Biochemist: The target is a winged helix-turn-helix transcriptional regulator from Streptomyces.

Target sequence: MAVLVLGELGRNGTSRFGQLRQALAGVSEKMLTQTLRTLERDGLVSRTVYPEVPPHVEYELTALARRYGNR

Starting nanobody, numbered sequentially along the chain: QVQLVESGGGSVQAGGSLRLSCVASGDIDDDYAFGWFRQAPGKEREGVAALIKSDGITYYADSVKGRFTVSLDNAKNTVYLQMNSLKPEDTALYYCAAWHLEYAGSSLNSPDYYWGQGTQVTVSA

The predicted pose of the binder on its target:
Amino acid sequence: MAVLVLGELGRNGTSRFGQLRQALAGVSEKMLTQTLRTLERDGLVSRTVYPEVPPHVEYELTALARRYGNR
Amino acid sequence: QVQLVESGGGSVQAGGSLRLSCVASGDIDDDYAFGWFRQAPGKEREGVAALIKSDGITYYADSVKGRFTVSLDNAKNTVYLQMNSLKPEDTALYYCAAWHLEYAGSSLNSPDYYWGQGTQVTVSA
Repeated sequence: MAVLVLGELGRNGTSRFGQLRQALAGVSEKMLTQTLRTLERDGLVSRTVYPEVPPHVEYELTALARRYGNR
Repeated sequence: QVQLVESGGGSVQAGGSLRLSCVASGDIDDDYAFGWFRQAPGKEREGVAALIKSDGITYYADSVKGRFTVSLDNAKNTVYLQMNSLKPEDTALYYCAAWHLEYAGSSLNSPDYYWGQGTQVTVSA
């Protein structure tokens, strides 16, 4: 799962949850949420909440993930 | 599977205050956000304030910053909107909303959003 999420972010850049779920066939919302939380905790994904109403959330690779994952 | 009931609307003179309440019931977990939206006659529904259940972080429209405060009583699943320094342009039908922060798309018409029936706020000059 984690490799698939990192690969998708590498290809498409900054993405919302719905975009990632559509790209990753057969992934449940719960599985994707847990994977993104793990990747954020590990410093591989950056999660940004934009301060509007309603707020929206975007995900992107960190600089660390781009150096190691893009080989 | 989420129900929302608003209360606290009314009429007030400019400069006055009102406090709206919204009781949420149903299957709500920490991944939810709550918010207040408003719709004036002839305008589209716009976001006013939001609060994230898990960490209590709040967001406001620029037009209400410093005047309105959103808060949550987690034990009662009740969301409040304290509206101070009210202006005639704040006149609108105010809606309470709930949604999953992660899943919800940009469209307020999406089934990802749960809505109350609205409470009227009228601010006279």

Structural biologist: Every structure and outcome here is a computed prediction, untested by experiment.

Biochemist: With the starting nanobody as the baseline, what does A50M/E102D do?

Structural biologist: It comes out far behind in the prediction. Originally, A50 in CDR2 grazes the target's V53 and P55, while E102 in CDR3 rests against target F17, forms a salt bridge with R47 and hydrogen-bonds to the target's Y59. The variant has no reliable pose, so neither mutation can be singled out.

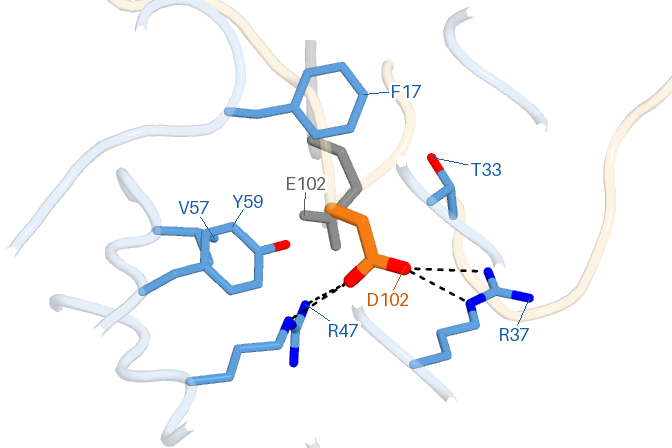
E102D near target F17, R47 and Y59, with the old side chain gray, the new one orange and target residues blue. The close-ups each come from a single predicted structure, whose polar contacts are dashed; the text counts only contacts that most of the models share.

Biochemist: What about E102Y/Y113W, both in CDR3?

Structural biologist: That is predicted to bind more weakly. Tyrosine lacks the charge that pairs E102 with target R47, and tryptophan adds bulk where Y113 meets the target's loop residue P54. Either could matter, but the placement is too uncertain to read new contacts.

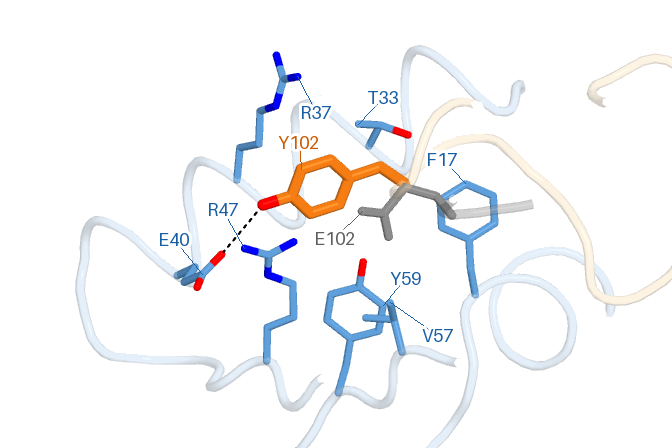
E102Y with target F17, R37, R47 and Y59.

Biochemist: And Y59R/W99M in the nanobody?

Structural biologist: The modelled interface deteriorates sharply, leaving no trustworthy pose. The nanobody's Y59, in CDR2, lies against target V49, P51 and P55, and W99 in CDR3 against P54. Flat rings suit prolines, so losing both aromatics plausibly undermines this nonpolar patch.

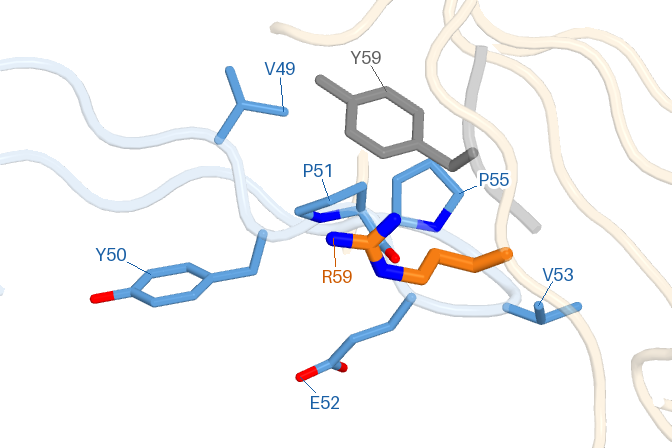
Nanobody Y59R beside target V49, P51 and P55.

Biochemist: How does E102Q/Y113F fare?

Structural biologist: It is expected to be a weaker binder. F113 still meets target P54, and the nanobody's Y103 gains a hydrogen bond to target E29. Neutral Q102 stays against F17 but loses the links to target R47 and Y59, which makes the missing charge the likelier cause.

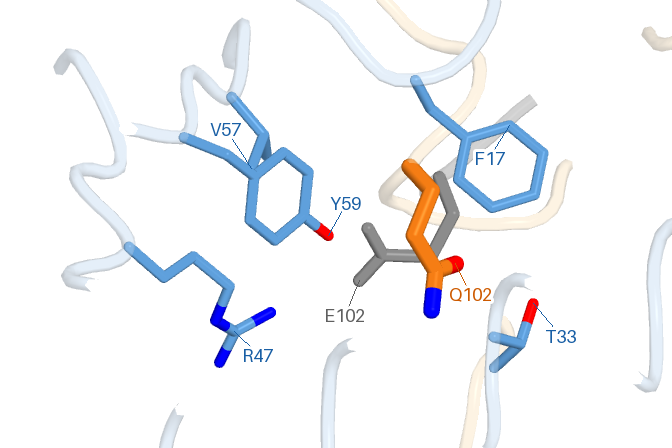
E102Q with target F17, R47 and Y59.

Biochemist: What happens with D55N/E102D?

Structural biologist: It comes out ahead in the prediction and becomes the baseline. Position 55 in CDR2 has no lasting target contact as either residue. D102 keeps the glutamate's contacts with target F17, R47 and Y59 on a shorter side chain, and neighboring L101 now reaches target P55. Since aspartate is accommodated here, A50M looks the likelier problem in the first variant.

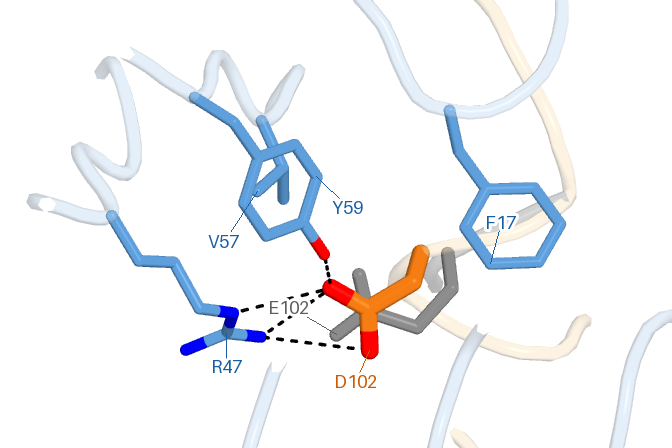
E102D among target F17, R47, V57 and Y59.

Biochemist: What does A50I do on that background?

Structural biologist: The modelled interface deteriorates. Where alanine skims target V53 and P55, isoleucine presses against V49 and P51, and the nanobody shifts. Its framework F37 and its W99 move from target P54 to P55, its Y59 loses P55, and its I52 settles against V49. I infer that a larger residue here displaces the rings from their preferred seats.

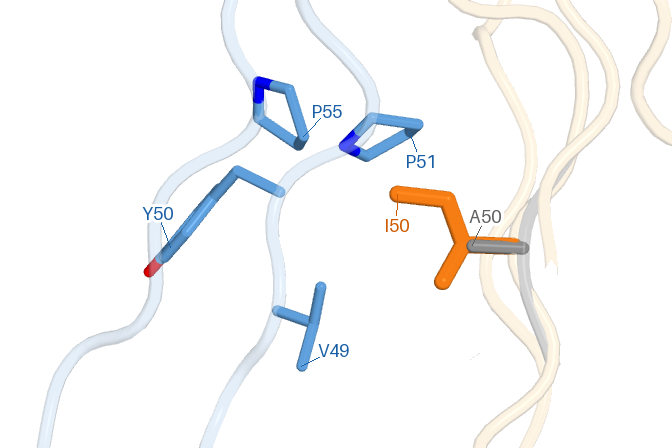
A50I near target V49, P51 and P55, with the old binder laid onto the new pose.

Biochemist: And H100N/L101F, in CDR3?

Structural biologist: Predicted binding is weaker. N100 gives up histidine's faint contact with target T33. F101 keeps leucine's contacts with target P55 and V57 and adds R47 and V49, so touching more of the target is evidently not enough.

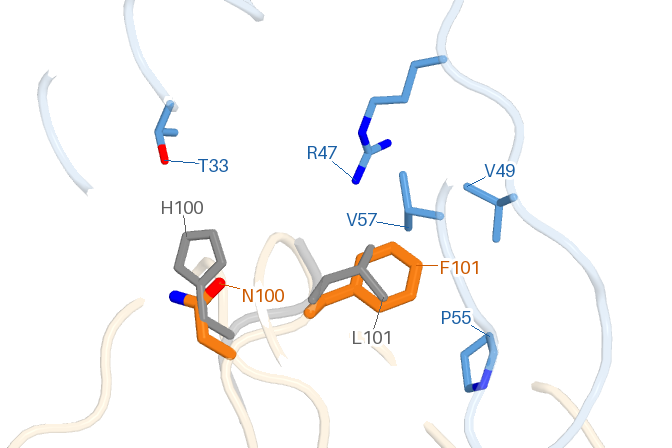
H100N/L101F with target T33, R47, V49, P55 and V57.

Biochemist: What about L101F alone?

Structural biologist: It falls far behind in the prediction. The ring again spreads beyond target P55 and V57 to V49 and R47. It may be too rigid and bulky beside the salt bridge from D102. The contacts don't explain why adding H100N softens the loss.

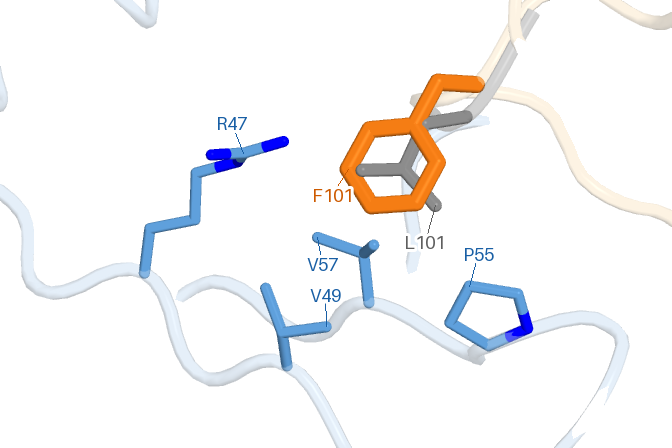
L101F against target R47, V49, P55 and V57.

Biochemist: What if D102E restores the glutamate?

Structural biologist: That is expected to be a weaker binder. E102 holds the links to target R47 and Y59 but loses aspartate's contact with F17. The starting glutamate does touch F17, so that may not be the whole explanation. Still, with N55 unchanged, this isolates a preference for the shorter acid, and D102 stays.

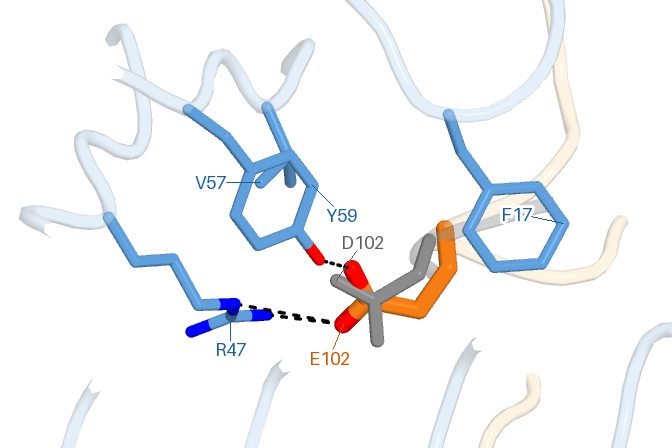
D102E with target F17, R47, V57 and Y59.

Biochemist: How about Y103W, the next residue in CDR3?

Structural biologist: It is predicted to bind more tightly and is carried forward. Like tyrosine, tryptophan lies against the target's helical residues F17 and E29, but it adds a hydrogen bond to T33. The indole offers a broad face and an NH donor, which seems to suit this partly polar surface.

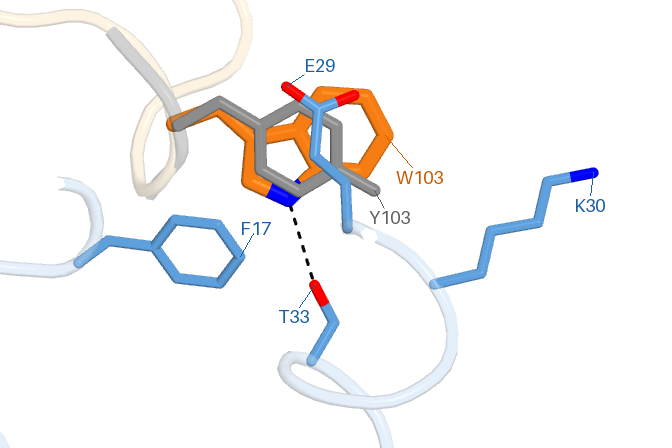
Y103W with target F17, E29, K30 and T33.

Biochemist: And Y113L?

Structural biologist: The modelled interface deteriorates badly. Y113 rests against target P54, whereas leucine makes no persistent contact. Phenylalanine keeps that contact in the earlier variant, so a ring's reach and shape seem to matter more than greasiness alone.

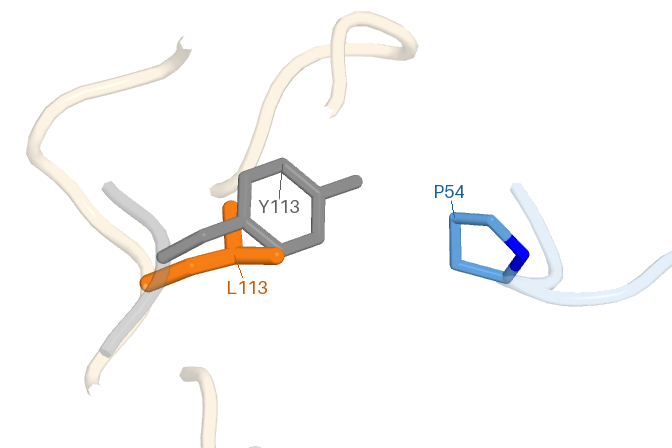
Y113L beside target P54.

Biochemist: What does G105D/P111D do in CDR3?

Structural biologist: It comes out about level in the prediction, so the baseline stands. Position 105 only brushes the target's loop residue R16 before and after, and position 111 has no regular partner in either form. The nanobody's S106 gains a hydrogen bond to R16, with no evident benefit.

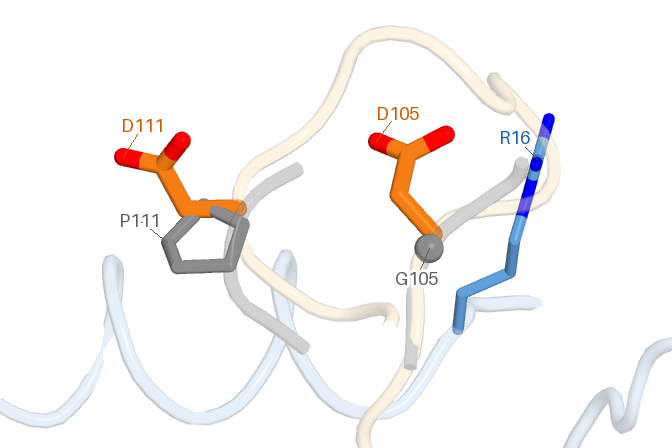
G105D/P111D with target R16.

Biochemist: And G105D combined with W103Y?

Structural biologist: This one is predicted to bind more weakly. D105 still just skims target R16, while Y103 keeps F17 and E29 but loses the hydrogen bond to T33. That mirrors the earlier gain from tryptophan, making position 103 the probable cause.

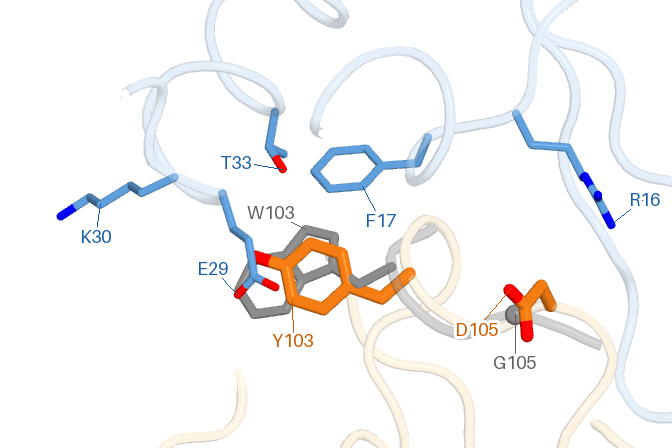
W103Y/G105D with target R16, F17, E29 and T33.

Biochemist: What about W103K/S106Q?

Structural biologist: It comes out behind in the prediction. Position 106 remains at the fringe of target R16. K103 still touches F17 and E29 and forms a salt bridge with E29, but the T33 hydrogen bond is gone. An exposed charge pair may be poor compensation for the indole, though the lysine is not tested alone.

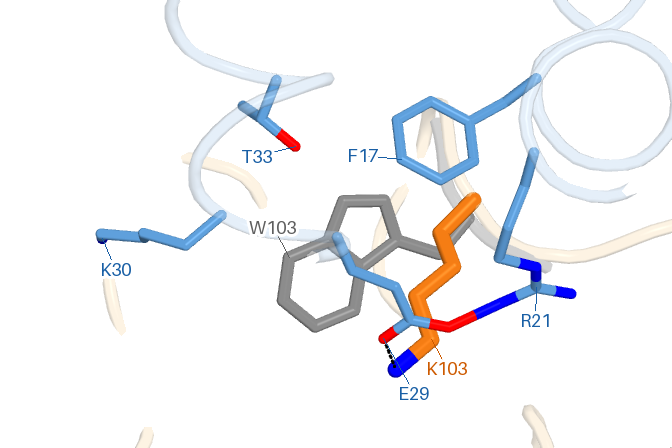
W103K near target F17, E29 and T33.

Biochemist: How does L101F/L108I, both in CDR3, compare?

Structural biologist: It is expected to be a much weaker binder. I108 meets target P54 just as leucine does, and F101 adds V49 to P55 and V57. Phenylalanine alone is already costly, so it is the main suspect. R47 is not among its contacts here, so crowding that arginine cannot be the full explanation.

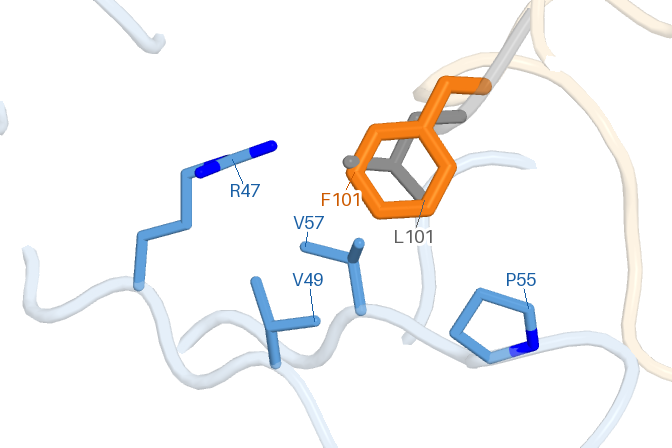
L101F with target R47, V49, P55 and V57.

Biochemist: And I52L/L101E?

Structural biologist: Predicted binding is far weaker. In CDR2, L52 loses isoleucine's light touch on target V49. E101 abandons P55 and V57 for salt bridges with target R37 and R47. That probably leaves a nonpolar patch uncovered, and may compete with D102 for R47.

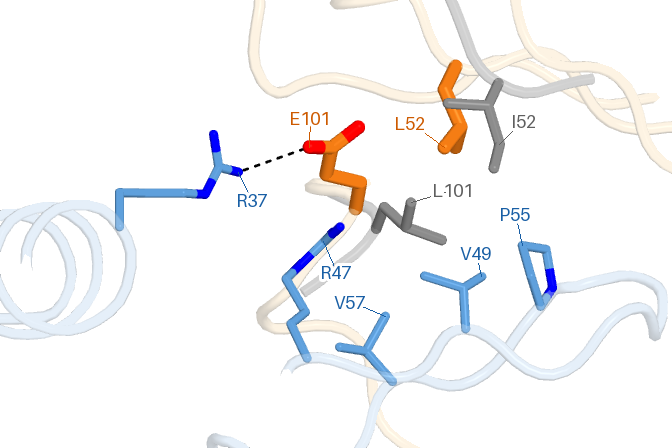
I52L/L101E with target R37, R47, V49, P55 and V57.

Biochemist: What happens with L101M/D112Y, both in CDR3?

Structural biologist: The modelled interface improves, and this becomes the baseline. M101 keeps target P55 and V57 and adds V49, perhaps flexing to fit where phenylalanine cannot. D112 has no steady partner, whereas Y112 lies against target E29 and hydrogen-bonds to it. D102 also firms up against F17 and gains a salt bridge with target R37. Neither mutation is tested alone, so the credit belongs to the pair.

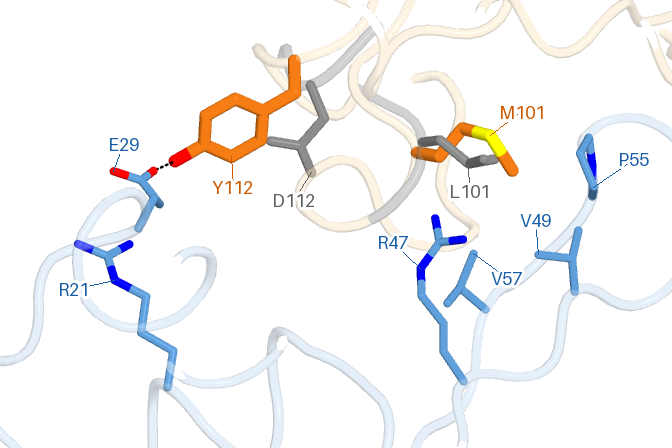
L101M/D112Y with target E29, V49, P55 and V57.

Biochemist: And W99Q/Y112I?

Structural biologist: It lands far behind in the prediction, without a dependable pose. Glutamine removes the ring lying against target P54, and isoleucine cannot make tyrosine's hydrogen bond to E29. Both variants that replace W99 lose a clear pose, but each carries another mutation.

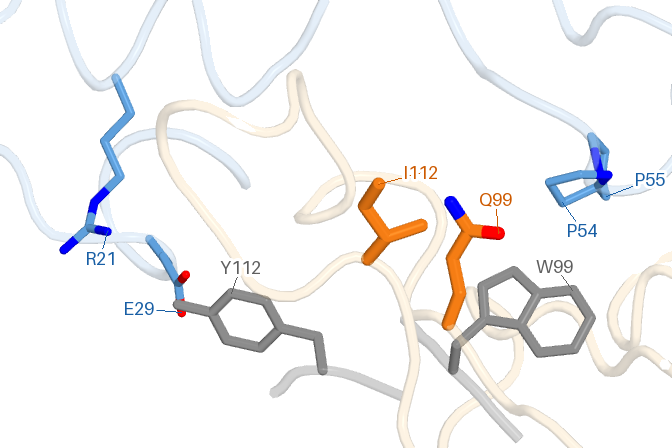
W99Q/Y112I with target E29, P54 and P55.

Biochemist: Which design is best overall?

Structural biologist: The one carrying D55N/L101M/E102D/Y103W/D112Y. It comes out far ahead of the start in the prediction, with a confidently modelled interface.

Its sequence is: QVQLVESGGGSVQAGGSLRLSCVASGDIDDDYAFGWFRQAPGKEREGVAALIKSNGITYYADSVKGRFTVSLDNAKNTVYLQMNSLKPEDTALYYCAAWHMDWAGSSLNSPYYYWGQGTQVTVSA

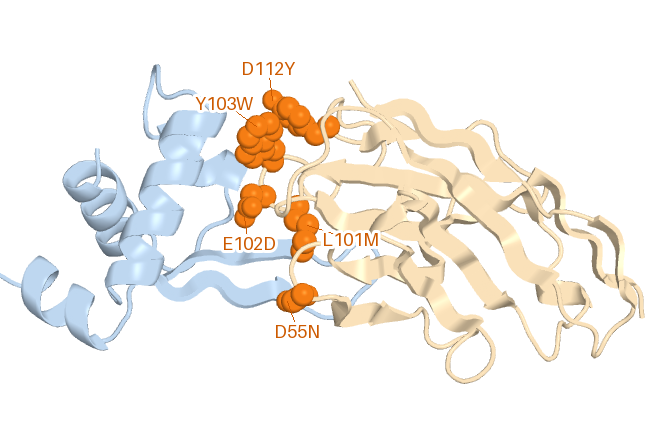
The final complex, with the target pale blue, the nanobody pale orange and side chains that differ from the start as orange spheres.

Biochemist: So what does this target want from a binder?

Structural biologist: The predictions favor a nonpolar, largely aromatic cradle for its proline-rich loop. The nanobody's F37, W99, L108 and Y113 surround target P54, and its Y59 covers V49, P51 and P55. Position 50 does best as a small alanine, and position 101 as leucine or methionine against target P55 and V57.

Beside that patch, they favor a short acid at 102, pairing with target R37 and R47 and hydrogen-bonding to the target's Y59, while D31 in CDR1 also pairs with R37. On the helices, tryptophan at 103 covers target F17, E29 and K30 and hydrogen-bonds to T33, with Y112 engaging E29.

The predictions argue against bulk at 50, phenylalanine or an acid at 101, losing the charge at 102, and removing the rings around the prolines. New salt bridges or extra contacts do not appear to pay when they displace a side chain that already fits.